User: A helical cysteine lies amid the site this nanobody is modelled against, on a VWA7 N-terminal domain-containing protein from the Terrabacteria group.

Target: MHAQYHTALIRKALEADFTETALGEVIAANLGQDALRYQLGNKPHFHCDNNKIAESLAYVEEEHAVIAAVAATIAAEADGAQMRAALGHLFHTVQDFYAHSNYVDLWLESQRGRPRPPAEEIDGLVPGLLGHPGLRTGTFVMWRDLIYYVPLLGKLARRIYVSPESHEAMNLDGPERGWKFWYAYAAAYQRTCAEYQRAVATVRTAGGEAALQAFWGQA

Starting nanobody: QVQLVESGGGLVQAGGSLRLSCAASGRTTSIFGMGWFRQAPGKERESVAAIRFVADRTHYADSVKGRFTISRDNSKNTVYLQMNSLKPEDTAVYYCAASRSLFSYDEPRYQYWGQGTQVTVSS

Backbone model:
Amino acid sequence: MHAQYHTALIRKALEADFTETALGEVIAANLGQDALRYQLGNKPHFHCDNNKIAESLAYVEEEHAVIAAVAATIAAEADGAQMRAALGHLFHTVQDFYAHSNYVDLWLESQRGRPRPPAEEIDGLVPGLLGHPGLRTGTFVMWRDLIYYVPLLGKLARRIYVSPESHEAMNLDGPERGWKFWYAYAAAYQRTCAEYQRAVATVRTAGGEAALQAFWGQA
Amino acid sequence: QVQLVESGGGLVQAGGSLRLSCAASGRTTSIFGMGWFRQAPGKERESVAAIRFVADRTHYADSVKGRFTISRDNSKNTVYLQMNSLKPEDTAVYYCAASRSLFSYDEPRYQYWGQGTQVTVSS
Repeated sequence: MHAQYHTALIRKALEADFTETALGEVIAANLGQDALRYQLGNKPHFHCDNNKIAESLAYVEEEHAVIAAVAATIAAEADGAQMRAALGHLFHTVQDFYAHSNYVDLWLESQRGRPRPPAEEIDGLVPGLLGHPGLRTGTFVMWRDLIYYVPLLGKLARRIYVSPESHEAMNLDGPERGWKFWYAYAAAYQRTCAEYQRAVATVRTAGGEAALQAFWGQA
Repeated sequence: QVQLVESGGGLVQAGGSLRLSCAASGRTTSIFGMGWFRQAPGKERESVAAIRFVADRTHYADSVKGRFTISRDNSKNTVYLQMNSLKPEDTAVYYCAASRSLFSYDEPRYQYWGQGTQVTVSS
């Protein structure tokens, strides 16, 4: 998902509670996971790529555990920044899940026999779809996917070879990919809200209102 | 997709109390806030109270602050409005509403609405 949409999802979910400085730290941590070195370093679970759904869920759980551990021992504003960085990291992974998987296709298939519902009607949190045996994410193979970014070779590769499960084939990173992007965006918002609600509950349970104020940058 | 059912309305004397309930059913995992609105005859519908499921943050209209309390029961997907020290001007149809967004107490942010329950406060 392109940086402007990650940013928009985060602002929409968090701006009522976080100071502008603290919100900026969540966004900066979130966008830092797009660094090319993470993709080339074979870290597809940061972006829910290469059918690494279980590893991506484990990574999300690890970041929630960081939030809990820091909240339990909160001592300074720097500890608030650590919780915000972990939040930004896990948001990137769950937002990219909807952009890089076939979840939207599975949901639209479940709506067969009626007119195509508008994007805002998508439910991004359906347990049967999140656990669906056909759920897939795009496969990033360095030489196959990177050739799409070489101007001439990328055009040729798209004509000759596009894997149905490749990152390029499943990519809903922006509205230029077509109308399904807005379904992925709406689903990603719902998931962002659910993970945020969980994170707030975690911070309050581990470190009370003082930790929650530090989390929001209001301490 | 989400159904809201209000209960607990009725007739009460001025100074009395009522407790409204709103039970949410269906796909409630996508609901991040709920609120109460009211509409008196000949008036626009107005926000009364709201609760954000993040940290259970509450908001009240100035006209009800200190008299009304909004709360929720997570285990039952139910929201309550405790109305104390009721006045004749509290007479209205009270609507429960639910939002798929973490923010705003404004009516356009609510996607799901109940059918309403009548509250009448006699003088």

How do they meet?

Expert: That cysteine, C193, lies against binder F32 and L102, while target D17 and D123 pair with binder arginines. Numbering is sequential along each chain, not by an antibody scheme. Structures and outcomes alike come from computation, with no affinity measured. Each candidate is compared with the parent sequence, the best design so far.

User: What does S30→I do in CDR1? The serine only grazes target L125 and Q190.

Expert: It is predicted to strengthen binding and joins the parent sequence. Isoleucine packs against both residues, probably filling space that serine leaves open.

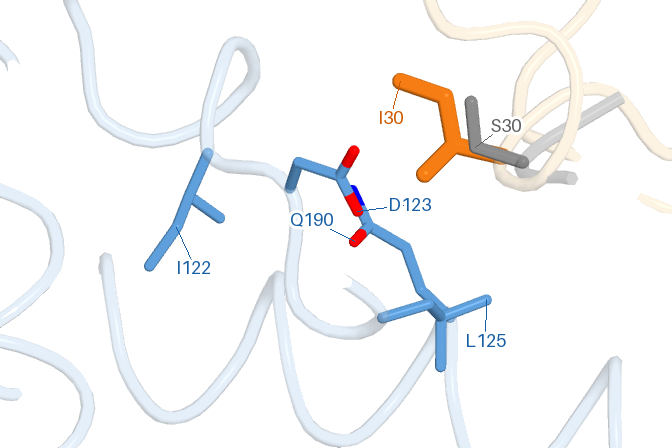
S30→I, with the old side chain gray, the new one orange, and target I122, D123, L125 and Q190 blue. In every panel, a dashed line is a polar contact in that particular model; only those that persist from model to model count as bonds in the text.

User: What about S101→G with Y105→R in CDR3? S101 rests on target Y189, and Y105 has no steady partner.

Expert: This candidate is predicted to bind far more tightly, so both edits stay. G101 only brushes Y189, and R105 just reaches target E15. Backbone freedom or charge attraction may help, but neither edit can be credited alone.

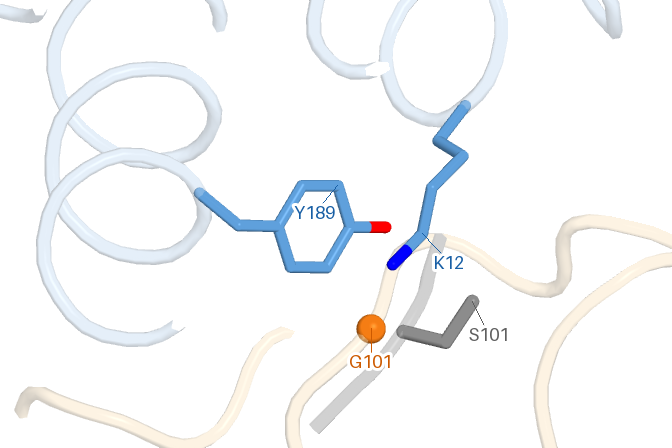
S101→G beside target K12 and Y189.

User: Binder F103 has no stable contact in this parent sequence. How does F103→S fare?

Expert: Predicted binding is about the same, and F103 stays. Serine skims target K12, A16 and Y189, while binder I30 gains packing on target L125. The ring seems to contribute little.

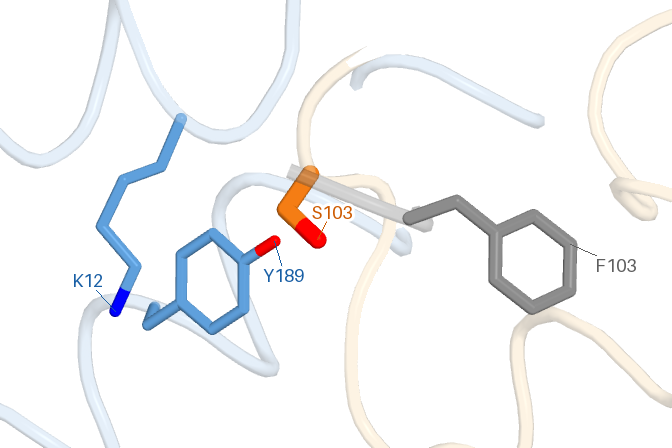
F103→S near target K12 and Y189.

User: And V54→I with S104→I? In CDR2, V54 lies against target Y196, Q197 and V200, while S104 in CDR3 grazes target E15.

Expert: The modelled interaction gets much weaker, so neither is kept. I54 loses V200, I104 finds no steady partner, and binder F32 and R100 stop packing on target Q190 and E120, though R100 gains a hydrogen bond to the target's E121 backbone. Crowding at position 54 is plausible, but either edit could be responsible.

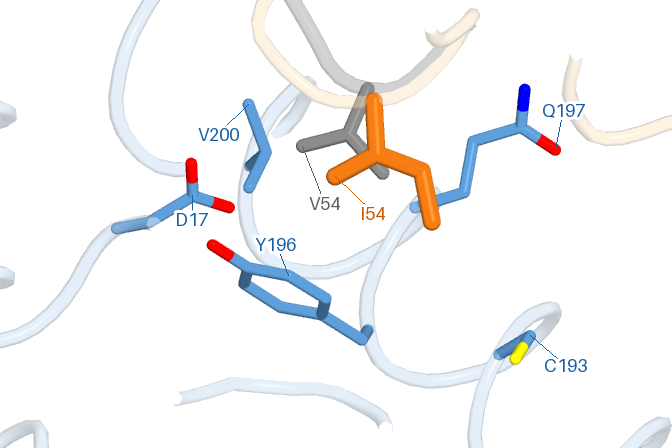
V54→I among target D17, C193, Y196, Q197 and V200.

User: Binder L102 contacts target A13, C193 and Y196, and its backbone hydrogen-bonds to Y189. What follows from L102→M?

Expert: It gives a better predicted binder and is carried forward. Methionine keeps the same contacts, so they don't explain the gain, though its flexible chain may fit more comfortably. Binder R57 gains packing on target W216, while binder R27 loses its salt bridge to D123 and V54 its contact with target Q197.

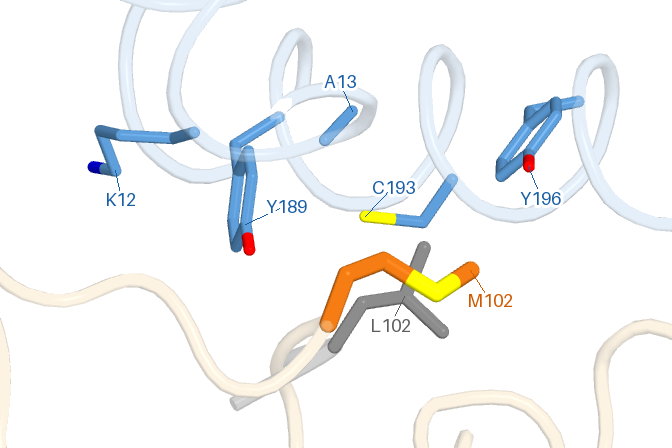
L102→M among target K12, A13, Y189, C193 and Y196.

User: Suppose M102→L comes with S104→V. M102 has those same partners, and S104 now touches target K12 and hydrogen-bonds to E15.

Expert: That candidate is far inferior by the score and is dropped. Leucine keeps the packing but loses the backbone bond to Y189, and valine makes no lasting contact. Undoing the methionine edit probably accounts for part of the drop, with valine's share uncertain.

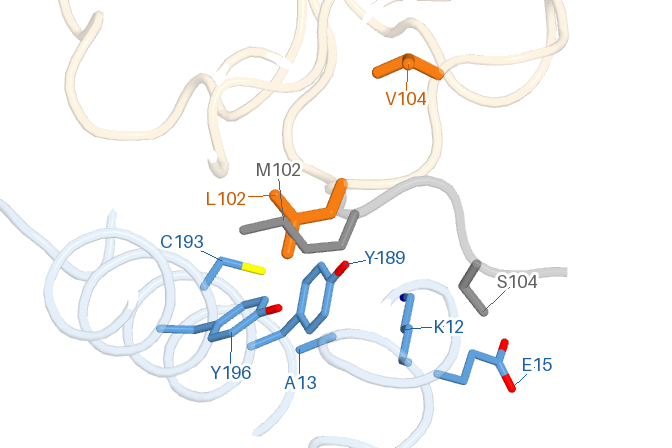
M102→L and S104→V with target K12, A13, E15, Y189, C193 and Y196.

User: What if S104→T alone replaces that serine at target K12 and E15?

Expert: The modelled interaction is essentially unchanged, and serine stays. Threonine holds neither contact, while binder R27 regains its salt bridge to D123. The serine's contacts appear dispensable, or easily offset.

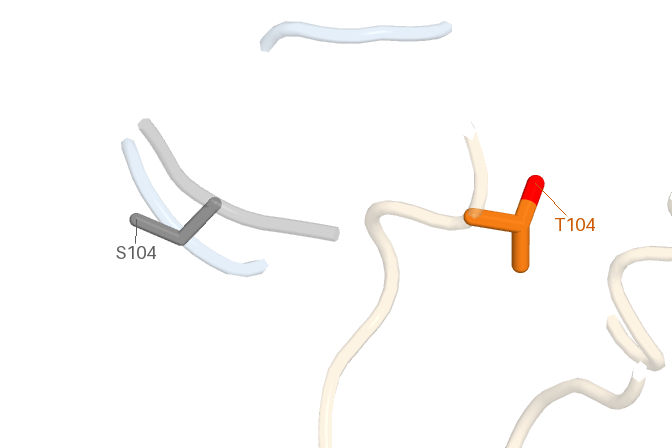
S104→T, with the old binder laid onto the new pose and no target residue close enough to draw.

User: In CDR1, F32 covers target Q190, C193 and A194. What happens with F32→L?

Expert: It is predicted to weaken binding greatly and is discarded. No reliable pose emerges, so new contacts can't be assigned. Leucine may be a poor substitute for a broad, flat ring against this helix.

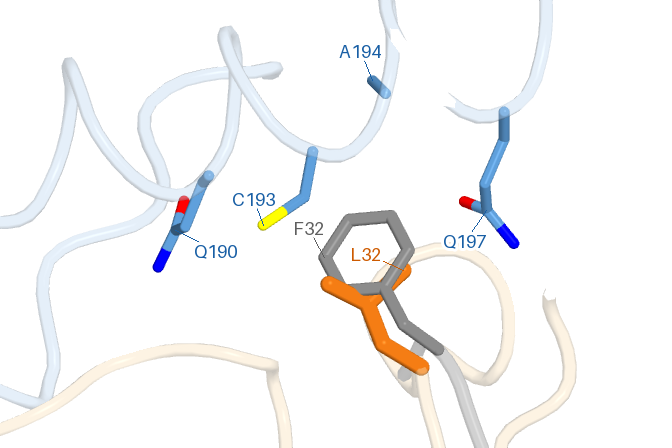
F32→L beside target Q190, C193, A194 and Q197.

User: How does F103→S do in the present parent sequence, where F103 still lacks a steady partner?

Expert: Predicted binding again holds level, and the edit is not adopted. Serine makes no stable contact either, suggesting that this side chain matters little.

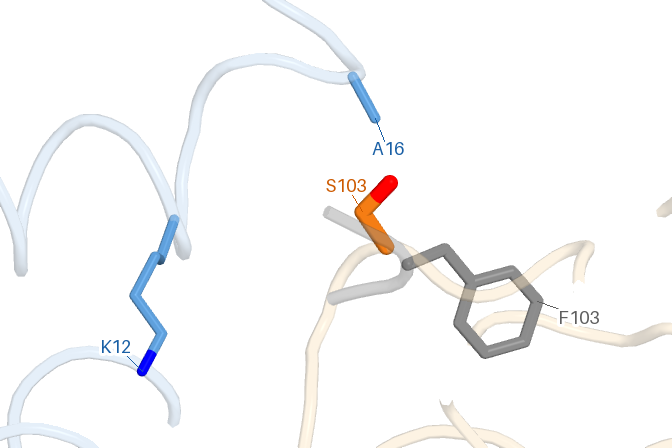
F103→S near target K12 and A16.

User: And F53→R in CDR2, where phenylalanine only brushes target Q197?

Expert: This is a much poorer predicted binder, so F53 remains. Arginine packs against Q197, but binder I30 leaves target Q190, and binder A55 loses its backbone hydrogen bond to target R204. The phenylalanine may help shape the binder's loops.

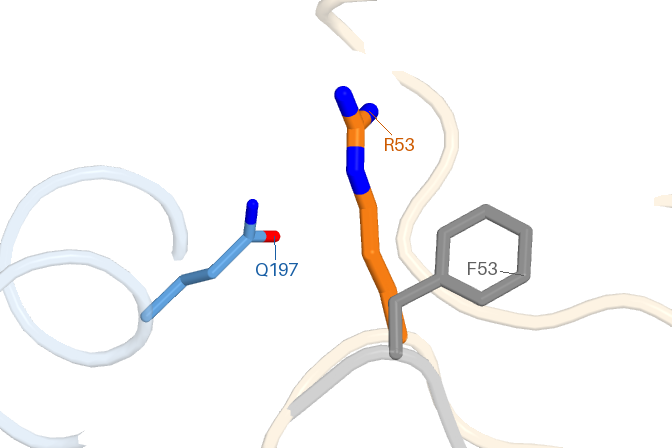
F53→R beside target Q197.

User: Binder V54 now sits on target Y196 and V200. What does V54→P do?

Expert: The candidate is predicted to bind more weakly and is set aside. Proline touches both, plus Q197, but the pose shifts. Despite new backbone hydrogen bonds, binder R52 loses its salt bridge to target D17, and CDR1 loses some packing. Proline's constrained backbone may reposition the loop.

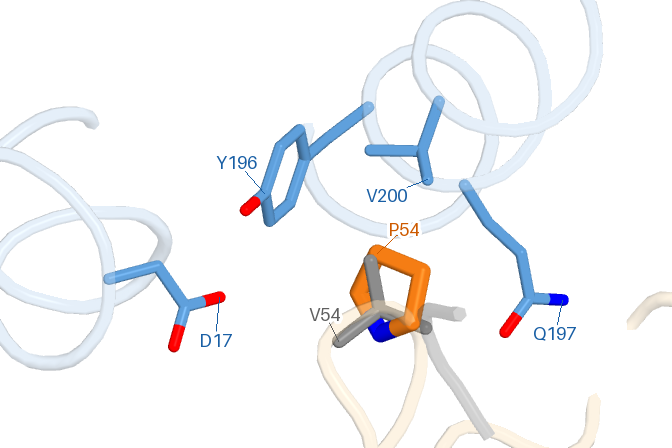
V54→P among target D17, Y196, Q197 and V200.

User: What about R27→E in CDR1? The arginine lies against target D123 and hydrogen-bonds to the backbone of E121.

Expert: The modelled interaction gets far weaker, and arginine stays. Glutamate puts a negative charge near D123, so repulsion from this acidic loop is the likely cause. Binder R57 also loses contact with target W216.

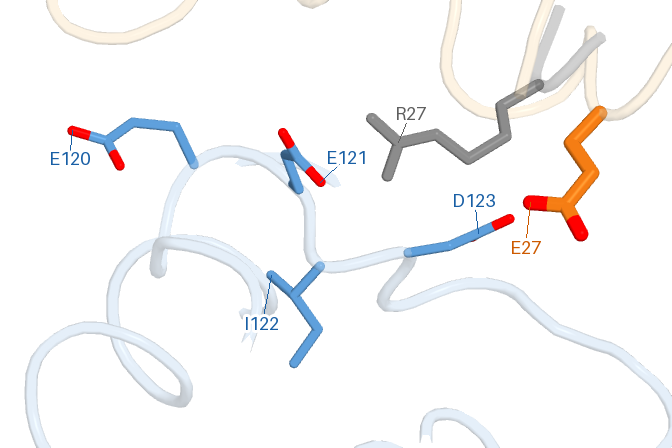
R27→E near target E120, E121, I122 and D123.

User: Binder R52 forms a salt bridge with target D17, and binder R100 rests on target E120. How do R52→W and R100→Y fare together?

Expert: They are predicted to weaken binding sharply, and both are rejected. The complex has no trustworthy pose. Removing positive charges beside acidic residues could explain this, though the pair doesn't reveal each edit's share.

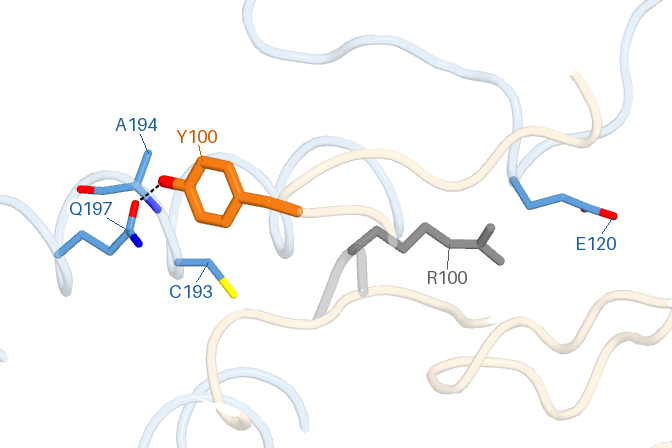
R100→Y with target E120, C193, A194 and Q197.

User: What does F32→M do at the ring's site on target Q190, C193 and A194?

Expert: It is far inferior by the score, so F32 is retained. Methionine touches C193 and Q197 but gives up Q190 and A194, and binder M102 loses target Y196. Together with the leucine result, this suggests that the ring's shape matters beyond hydrophobicity.

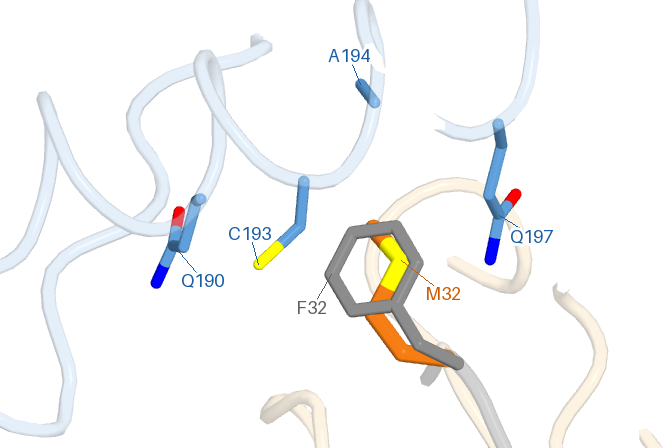
F32→M beside target Q190, C193, A194 and Q197.

User: And R52→F alone, replacing the arginine paired with target D17?

Expert: This candidate is predicted to bind much more weakly and is not kept. Phenylalanine finds no steady contact and cannot pair with a carboxylate, which points to the salt bridge as important.

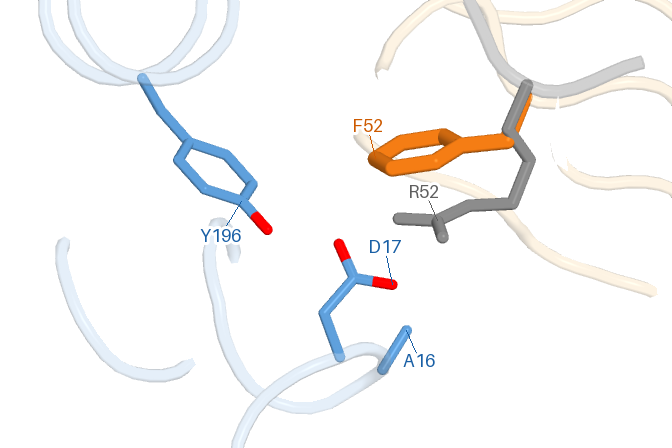
R52→F near target A16, D17 and Y196.

User: How about M102→F, where methionine nestles against target A13, C193 and Y196?

Expert: It makes a far poorer predicted binder, and methionine stays. Phenylalanine retains those partners and the backbone bond to Y189, so the local contacts don't explain the drop. Its rigid bulk may nudge the binder, consistent with binder A55 losing its bond to target R204.

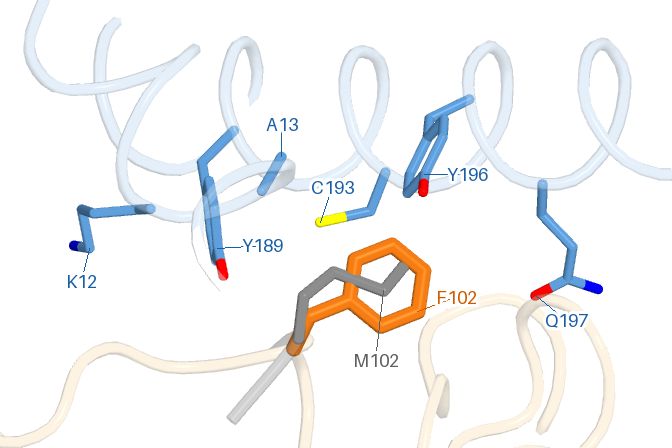
M102→F among target K12, A13, Y189, C193, Y196 and Q197.

User: What comes of V54→L, at valine's contact with target Y196 and V200?

Expert: The modelled interaction weakens greatly, and the edit is dropped. There is no dependable pose to inspect. Alongside the isoleucine and proline candidates, this suggests a spot with little tolerance for added bulk or altered backbone shape.

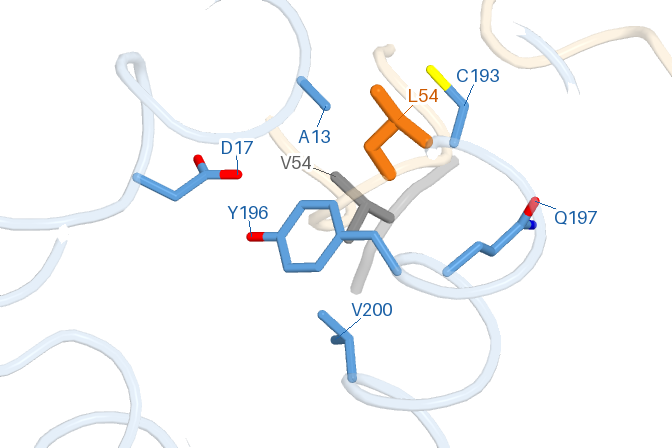
V54→L among target A13, D17, C193, Y196, Q197 and V200.

User: Which design is best overall?

Expert: The one carrying S30→I, S101→G, L102→M and Y105→R. Its interface is confidently modelled, and it is predicted to bind far more tightly than the start.

Final nanobody: QVQLVESGGGLVQAGGSLRLSCAASGRTTIIFGMGWFRQAPGKERESVAAIRFVADRTHYADSVKGRFTISRDNSKNTVYLQMNSLKPEDTAVYYCAASRGMFSRDEPRYQYWGQGTQVTVSS

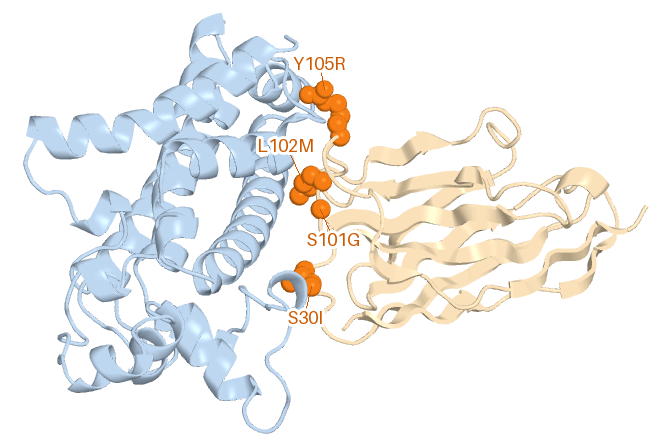
The whole final complex, with the target pale blue, the binder pale orange and side chains that differ from the start as orange spheres.

User: What does this target want from a binder?

Expert: The predictions favor closely fitted hydrophobic side chains along the target's C193 helix: isoleucine at binder position 30, an aromatic ring at 32, compact valine at 54 and flexible methionine at 102. Around these, they favor positive charges facing the target's acids, with binder R27 at D123, and R52 and R57 at D17. Binder R105 ends up salt-bridged to target E15, though its benefit is seen only together with G101. Binder F53 is worth keeping despite little direct contact, while 103 tolerates serine and 104 threonine. The predictions argue against negative charge at 27, losing the arginine at 52 or the ring at 32, extra bulk or proline at 54, and phenylalanine at 102.